# Designing a minibinder against an adenosylcobinamide amidohydrolase

A surface that mixes acids, bases and exposed loop backbone with a few greasy side chains poses a chemical problem. Its polar groups are already well served by water, so a binder must replace the hydrogen bonds it displaces while still fitting closely. Here that surface belongs to adenosylcobinamide amidohydrolase from Methanomassiliicoccales, and the sequence may be just one domain of the enzyme.

Target sequence: MMPKADVRIEYVNDYPVAVIVFDERVEILSSCVSNGGLRETDTIIIMQVDSTYNHDDPQVDIDHVIEQLDLPEDTVSFMTAAEVDRVISDVTTSYDGYQARAIATAGLSNQVVAGDILENYEERHRISMERRNRLMHAGTINIIGISEIPLTDAAKVNSIIAMTEAKTAAMNDLGFKETGTTSDAIAIVCPKEGERVNYAGTGFGVGIALARSVRDAVRRCLIKRGDFPYDMSDEESKELRRRYA

The binder has 68 residues, forming a strand and three helices.

Starting binder: MLYRFSDEDDEEEELTRAEIRALSDDEYFDVRYYTVRRAARLIREGKVDGDEDDAYDYFDDPGALVAV

Co-folded model of the target and the binder:
């Protein structure tokens, strides 16, 4: 049975925070800035920050939000400058009897081809070494994949491969050559109890459902935000918006 | 910063946070869409240093290094 979660939007200091509360404790593996890694929780947030965000210790800002909203200390937290209340997308798909859900936010301002070296890398690196958090871009793609079935730790890693590829496929669907942003974050969530599956890649039922859900959710985020290639014609972008609406 | 073009005044408007929050979903899309293309145009026209492929980095403040 898929962990059930309601998504609500709260506001702290006039910035939206997506609050995702599961009806049970879940296992999660994530790259999140707060409470990342492998752990258990029942609460995930995606907090919006100002587009000029440049704080030395983002945990202080996250702790403030957690305190204001009276959330558990083990809340897993994402950050973005994208307008969370405008772009958040929540998609559930099924394949071969397996169900998966993806909750995503996305906003492009720093998209890259993974493996390319940015022209301004030396300047960005120098500033980052001086300020510790300079490489944190609020433009990002945040992905929460939720599996109906329990996953082994290896399968959680396997699912992250599938979801990352699905993210890039969503960008390609909208005509972007880039593979993501410089600050993308991802989480895989699954039930604690039950027989664990060893496989969740693009060749297996739950991995396919995860990938389909993520691809659709990320695509919807970008369309809602109006993030199309700058040289795409108005006619083509309107057609894509209509197609994936 | 997000921008929109006013045909009536033949000029650009920079929106405040309150104005952005008040936009409908269709207006929000239009403003965002315009803002990115504005950045690309400014770079192409030589008014802002940069690469058009990085237009998203400059959509709020042309010529500024994106800190977010």
């Amino acid at each position: 049975m898929m962990p059930k979660a309601d998504v609500r939007i709260e506001y702290v200091n006039d910035y939206p925070v997506a609050v995702i509360v599961f009806d049970e404790r879940v296992e999660i593996l994530s790259s999140c800035v707060s409470n990342g890694g492998l752990r258990e929780t029942d609460t995930i947030i995606i907090m919006q920050v100002d587009s000029t965000y440049n704080h030395d210790d983002p945990q202080v800002d996250i702790d403030h939000v957690i305190e204001q909203l009276d959330l558990p200390e083990d809340t897993v937290s994402f950050m973005t400058a994208a307008e969370v209340d405008r772009v958040i997308s929540d998609v559930t798909t099924s394949y071969d009897g397996y169900q998966a859900r993806a909750i995503a936010t996305a906003g492009l301002s720093n998209q890259v081809v993974a493996g390319d070296i940015l022209e301004n890398y030396e300047e960005r690196h120098r500033i980052s070494m001086e300020r510790r958090n300079r490489l944190m871009h609020a433009g990002t793609i945040n992905i929460i994949g939720i599996s109906e079935i329990p996953l082994t730790d290896a399968a959680k890693v396997n699912s992250i491969i599938a979801m990352t590829e699905a993210k890039t496929a969503a960008m390609n669907d909208l005509g972007f050559k880039e593979t993501g942003t410089t600050s993308d974050a991802i989480a895989i969530v699954c039930p604690k109890e039950g027989e664990r599956v060893n496989y969740a890649g693009t060749g297996f039922g739950v991995g396919i459902a995860l990938a389909r859900s993520v691809r659709d959710a990320v695509r919807r985020c970008l369309i809602k935000r109006g993030d199309f290639p700058y040289d795409m014609s108005d006619e083509e972008s309107k057609e894509l918006r209509r197609r994936y609406a | 910063m997000l921008y929109r073009f006013s045909d009536e005044d033949d000029e650009e408007e920079e929106l405040t946070r309150a104005e952005i929050r008040a936009l409908s979903d269709d207006e929000y899309f239009d403003v965002r869409y315009y803002t990115v293309r504005r950045a690309a145009r400014l770079i192409r026209e030589g008014k802002v240093d940069g690469d058009e492929d990085d237009a998203y980095d400059y959509f709020d403040d042309p010529g500024a290094l994106v800190a977010v």

All structures and binding outcomes here are computed predictions, with no affinity measurements behind them. Each variant is compared with the parent sequence, meaning the best design so far. Swaps are always in the binder, and target residues are identified as such.

## Across the binder's strand and helices

What does D to T at position 25 do? This aspartate lies in the second helix, with no assignable contacts because the starting design has no reliable placement on the target. The variant scores below the parent sequence. Its placement is just as uncertain, so contacts cannot explain the drop.

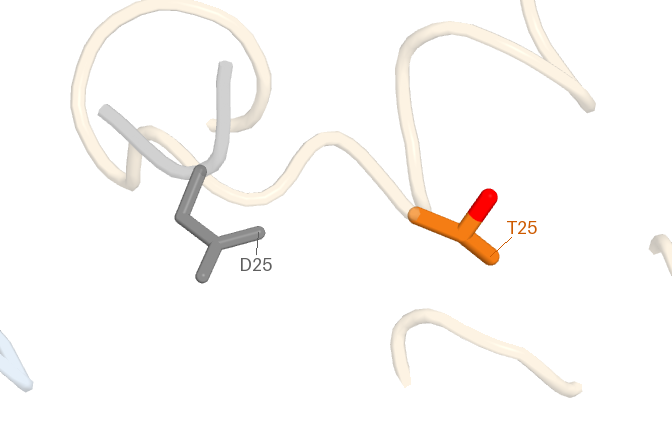
D to T at position 25, with the old binder laid onto the new pose and no target residue near enough to draw; close-ups show old side chains in gray, new ones in orange and target residues in blue. Dashes in these pictures mark polar contacts in a single prediction; some don't hold up in repeat predictions, and the text doesn't count them.

How does the binder respond to L to F at position 2 with F to W at position 59? Neither the strand's leucine nor the third helix's phenylalanine has a known partner yet. The predicted effect is strongly positive, and this variant becomes the parent sequence. A credible complex appears, with F2 resting against target E83 and W59 hydrogen-bonding to it. Tryptophan has a ring NH that phenylalanine lacks, which may help, though the swaps share the credit.

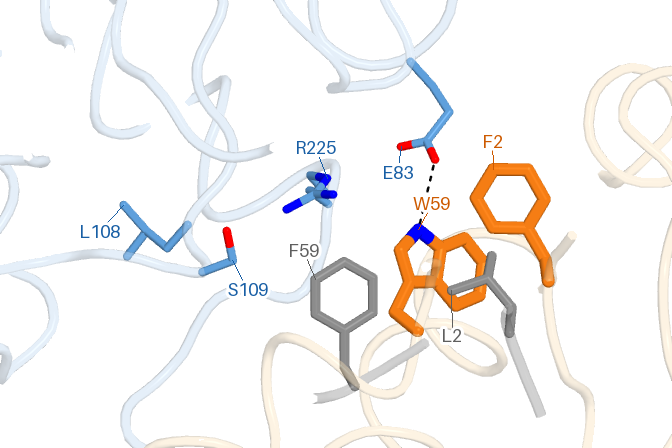
F to W at position 59 and L to F at position 2, with target E83, L108, S109 and R225.

What comes of Y to V at position 34? This second-helix tyrosine only grazes target D234 and K238. The variant underperforms badly in silico and has no dependable pose. Such light contacts do not explain the loss, although valine, branched close to the backbone, may suit the helix poorly.

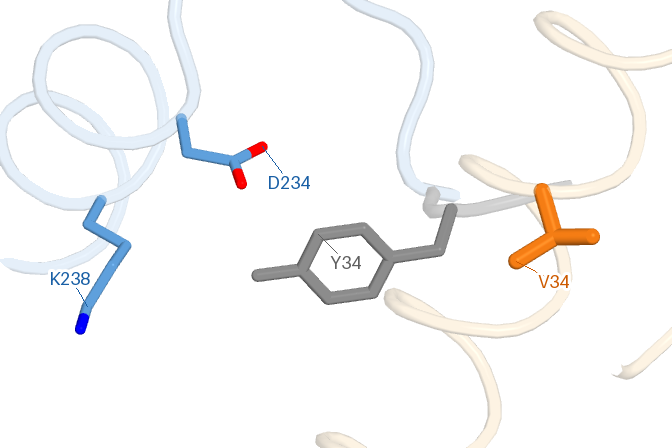
Y to V at position 34, with target D234 and K238.

How about R to V at position 17 with R to I at position 32? In the first helix, R17 bonds to the charge and backbone of target D14 and leans on target Y15. In the second, R32 forms a salt bridge with target D227, hydrogen-bonds to the backbone of target L108 and lies against target R225 despite their like charges. The pair is predicted to diminish binding sharply, leaving the placement uncertain. Neither hydrocarbon side chain can replace arginine's polar bonds, but either swap could be responsible.

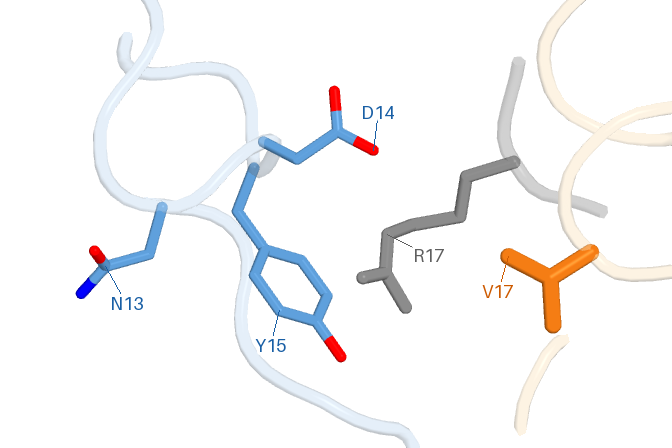
R to V at position 17, with the variant laid onto the earlier design's pose beside target N13, D14 and Y15.

## The third helix

What happens with D to V at position 60? The aspartate touches target S51 and hydrogen-bonds to it through its backbone. This variant scores far below the parent sequence, and no trustworthy pose remains. Valine has the same backbone groups, so the cause is unclear, but a branched, nonpolar side chain may fit these polar surroundings badly.

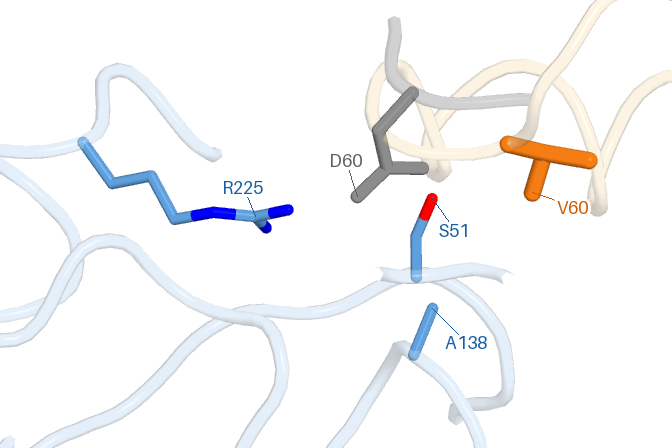
D to V at position 60, with target S51, A138 and R225.

What follows from E to A at position 52 with D to Y at position 60? E52 lies against target Y230, and D60 against target S51. The variant outperforms the parent sequence in silico, and both swaps are carried forward. A52 keeps the contact with target Y230. Y60 nestles against target S51, A81 and A138, hydrogen-bonding to target R225 and the A81 backbone. Binder D57 gains a hydrogen bond to target S109, while binder D53 loses one to target Y230. Tyrosine plausibly suits this spot because its ring covers small residues while its hydroxyl satisfies polar groups.

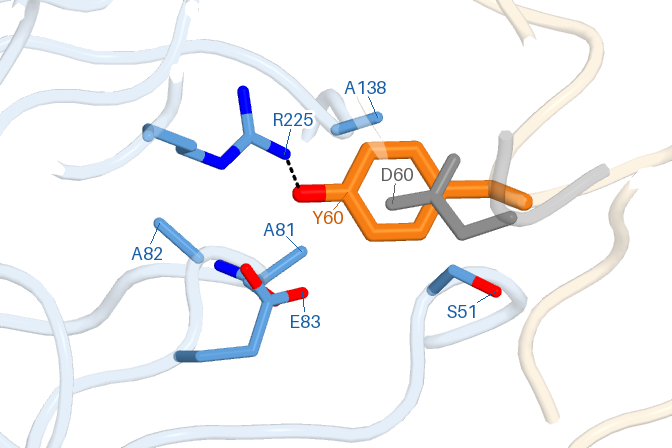
D to Y at position 60, with target S51, A81, A82, E83, A138 and R225.

## Aromatic positions and their neighbours

What is the effect of F to L at position 2 alone? The phenylalanine sits against target E83. Restoring leucine is predicted to diminish binding. It makes only glancing contact with that glutamate, suggesting that the ring's reach and broad face contribute in their own right.

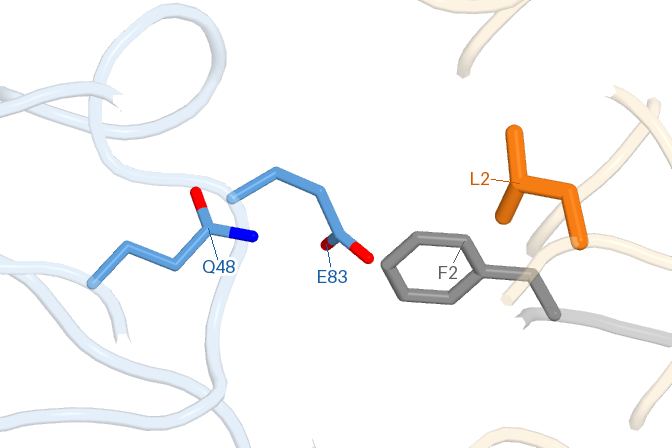
F to L at position 2, with target Q48 and E83.

How does F to L at position 29 fare? This second-helix ring presses against target G226, F228 and R241. The predicted effect is strongly negative, and the binder's position becomes uncertain. Leucine is hydrophobic too, so shape probably matters: a flat ring can lie close to glycine and engage both aromatic and arginine side chains.

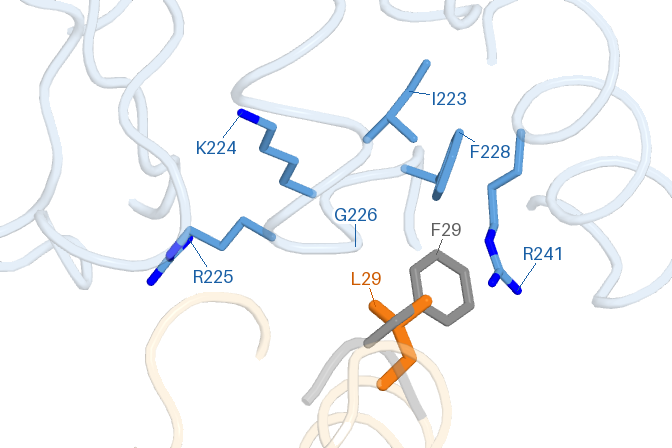
F to L at position 29, with target residues including G226, F228 and R241.

What if F to L at position 2 comes with F to V at position 5? F2 touches target E83, while F5, also in the strand, has no consistent partner. The variant scores below the parent sequence. L2 hardly reaches target E83, and V5 finds no lasting contact. Binder Y56 now meets target Q111, but binder R17, R21 and Y60 lose interactions with target D14, D85 and A81, respectively. The swap at position 2 is unfavourable alone, so there is no clear evidence about position 5.

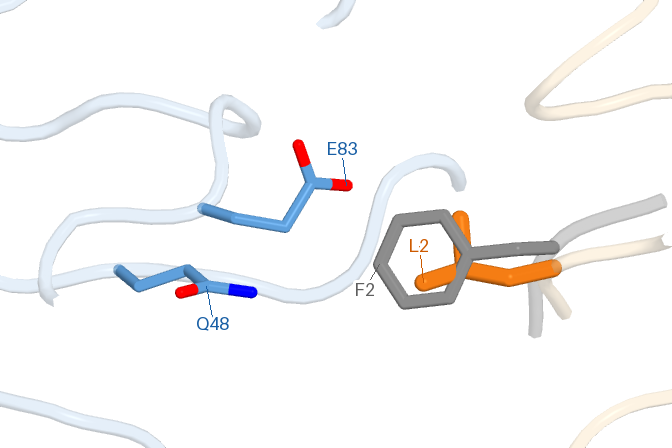
F to L at position 2, with target Q48 and E83.

Where does D to S at position 57 with Y to H at position 60 lead? D57 hydrogen-bonds to target S109, and Y60 spans target S51, A81, A138 and R225. This variant falls far below the parent sequence, with no convincing placement. Both replacements are shorter and may fail to reach their partners, though their effects cannot be separated.

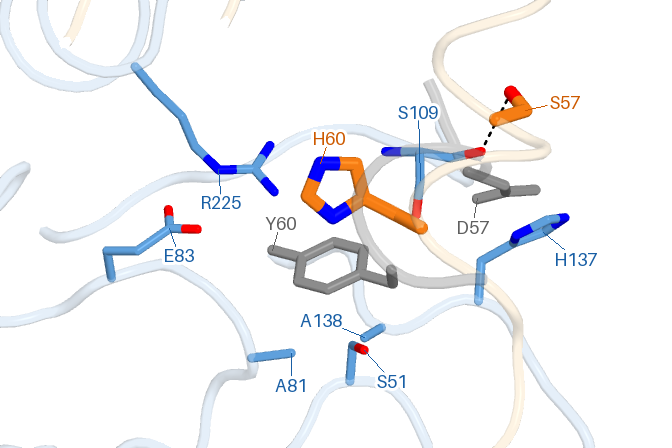
Y to H at position 60 and D to S at position 57, with target residues including S51, A81, S109, A138 and R225.

## Charges and hydrogen bonds

What results from R to D at position 21 with Y to F at position 28? In the first helix, R21 pairs with target D14 and D85, bonds to the D14 backbone and touches target Y11. In the second, Y28 hydrogen-bonds to target E83 and also contacts target R86, K224 and R225. The swaps are predicted to diminish binding greatly, and the pose shifts. D21 has no stable partner, and F28 retains only target R86. Binder F29 gains contacts, while binder R17 loses its bonds to target D14 and Y15. Placing an acid near acids and removing a bonding hydroxyl are both plausible causes.

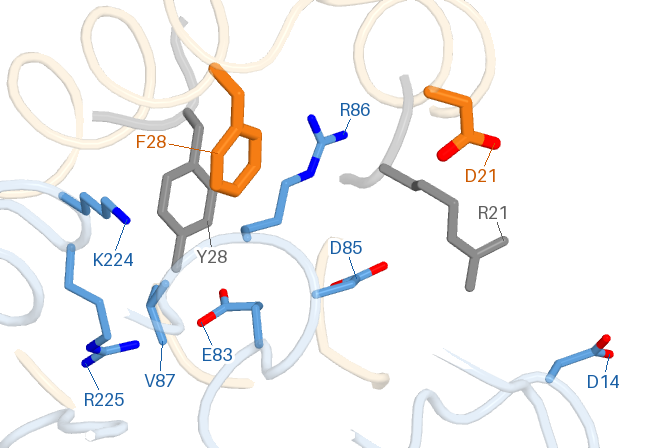
Y to F at position 28 and R to D at position 21, with target residues including D14, E83, D85 and R86.

How does the design take D to Q at position 25 with Y to N at position 33? D25 forms a salt bridge with target R86. Y33, on the same helix, covers target G226 and F228 and hydrogen-bonds to target D234 and S237. The variant underperforms severely in silico and cannot be placed with confidence. Glutamine lacks the charge and asparagine lacks the ring's reach, and either loss could matter.

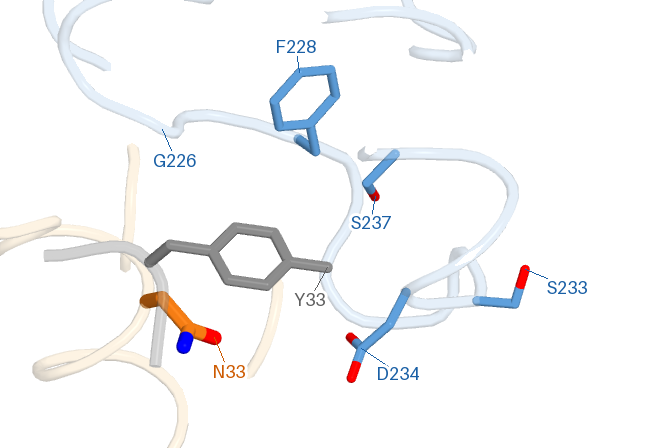
Y to N at position 33, with the variant laid onto the earlier design's pose beside target G226, F228, S233, D234 and S237.

And D to S at position 25 with Y to W at position 28? D25 pairs with target R86, while Y28 sits among target E83, R86, K224 and R225. The predicted effect is heavily negative, with no reliable pose. Serine cannot make the salt bridge, and tryptophan may be too bulky or misplace its hydrogen-bond donor. Neither swap is isolated.

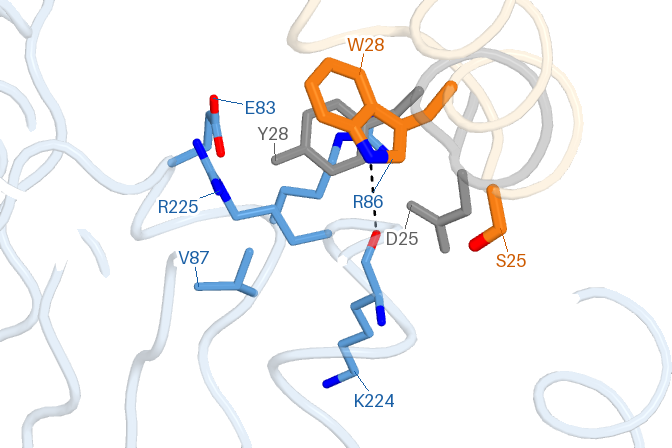
Y to W at position 28 and D to S at position 25, with target E83, R86, V87, K224 and R225.

What does Y to D at position 60 do by itself? The tyrosine contacts target S51, A81, A138 and R225. The variant scores below the parent sequence. D60 touches target A138 and hydrogen-bonds to target S109, while binder D57 loses its bond there and binder R17 loses its bond to the target D14 backbone. Binder Y28 and Y56 pick up contacts with target V87 and Q111, respectively. Since A52 is still present, this comparison supports a benefit from tyrosine itself, probably through its greater reach.

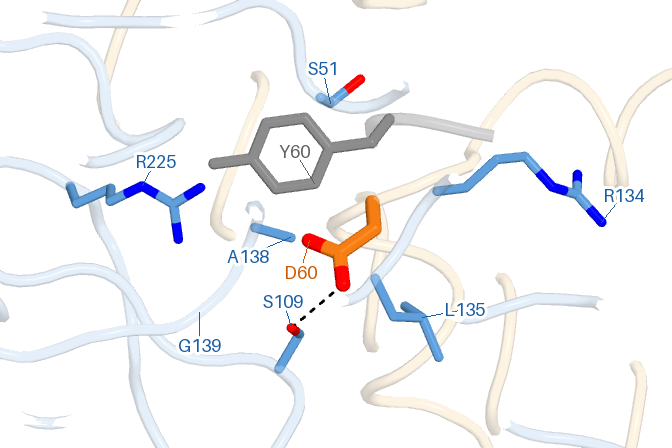
Y to D at position 60, with target residues including S51, S109, A138 and R225.

What changes with R to H at position 17? The arginine makes a salt bridge with target D14, hydrogen-bonds to its backbone, and both touches and hydrogen-bonds to target Y15. This swap is predicted to boost binding and joins the parent sequence. H17 keeps only the packing against target Y15, and binder R37 loses a hydrogen bond to target S237. The contacts do not explain the gain, although an exposed salt bridge may be worth little, and a compact ring has less flexibility to lose.

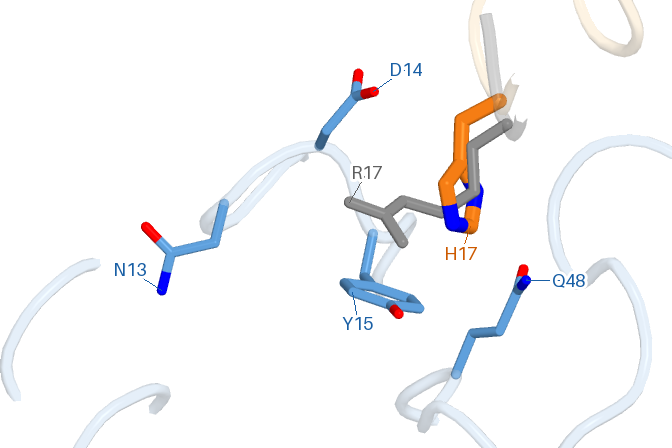
R to H at position 17, with target N13, D14, Y15 and Q48.

How does D to E at position 25 with D to Q at position 26 perform? These aspartates form salt bridges with target R86 and R241, respectively. The variant scores far below the parent sequence. E25 merely brushes target R86, and Q26 keeps a hydrogen bond to target R241 without the charge pairing. Binder R21 gains a backbone bond to target R86, but binder Y34 loses its bond to target K238, and binder D53 its contacts with target S109 and N110. Side-chain length may matter alongside charge, though the swaps are not tested separately.

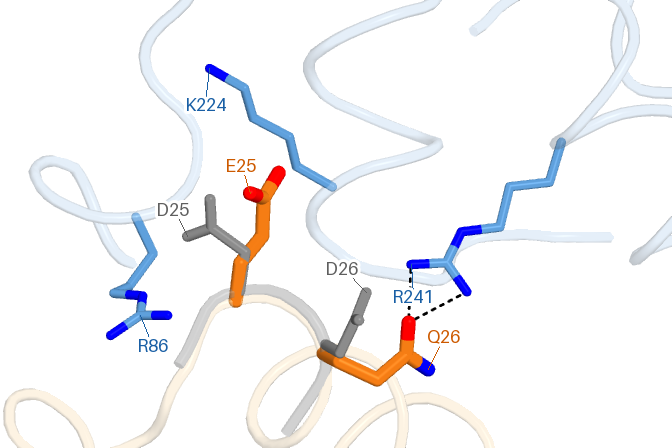
D to E at position 25 and D to Q at position 26, with target R86, K224 and R241.

## The whole interface

The best design carries F2, H17, A52, W59 and Y60. It scores far above the starting binder, and its modelled interface is confident.

Final binder: MFYRFSDEDDEEEELTHAEIRALSDDEYFDVRYYTVRRAARLIREGKVDGDADDAYDYWYDPGALVAV

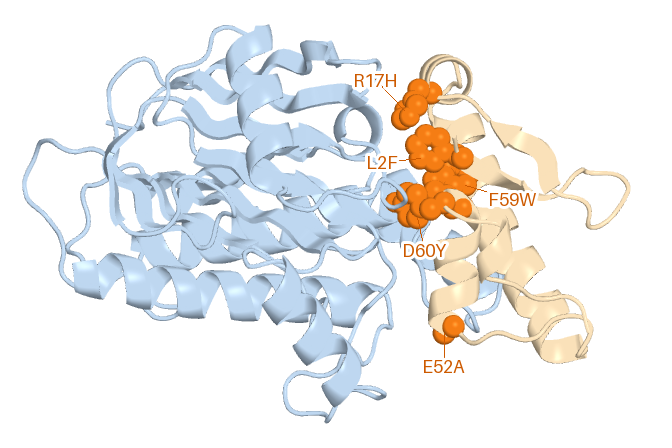
The final complex, with the target in pale blue, the binder in pale orange and side chains that differ from the start as orange spheres.

The predictions favor an interface carried by the binder's second and third helices, with aromatic rings among charged partners. Single swaps support phenylalanine at position 2 against target E83, phenylalanine at 29 against target G226, F228 and R241, tyrosine at 34 near target K238, and tyrosine at 60 reaching target A81 and R225. They also favor histidine over arginine at 17, beside target Y15.

Paired swaps give less specific support for binder W59 and Y28 bonding to target E83, Y33 bonding to target D234 and S237, and D57 bonding to target S109. The same caution applies to the modelled charge pairs: binder D25 and D26 with target R86 and R241, and binder R21 and R32 with target D14 and D227. Binder R37 and Y56 bond to the backbone around target Y230, but are never varied.

The predictions argue against leucine at positions 2 and 29 and valine at 34 and 60. More tentatively, they discourage removing or reversing the paired charges, lengthening D25, or changing the shape and hydrogen bonding of Y28 and Y33.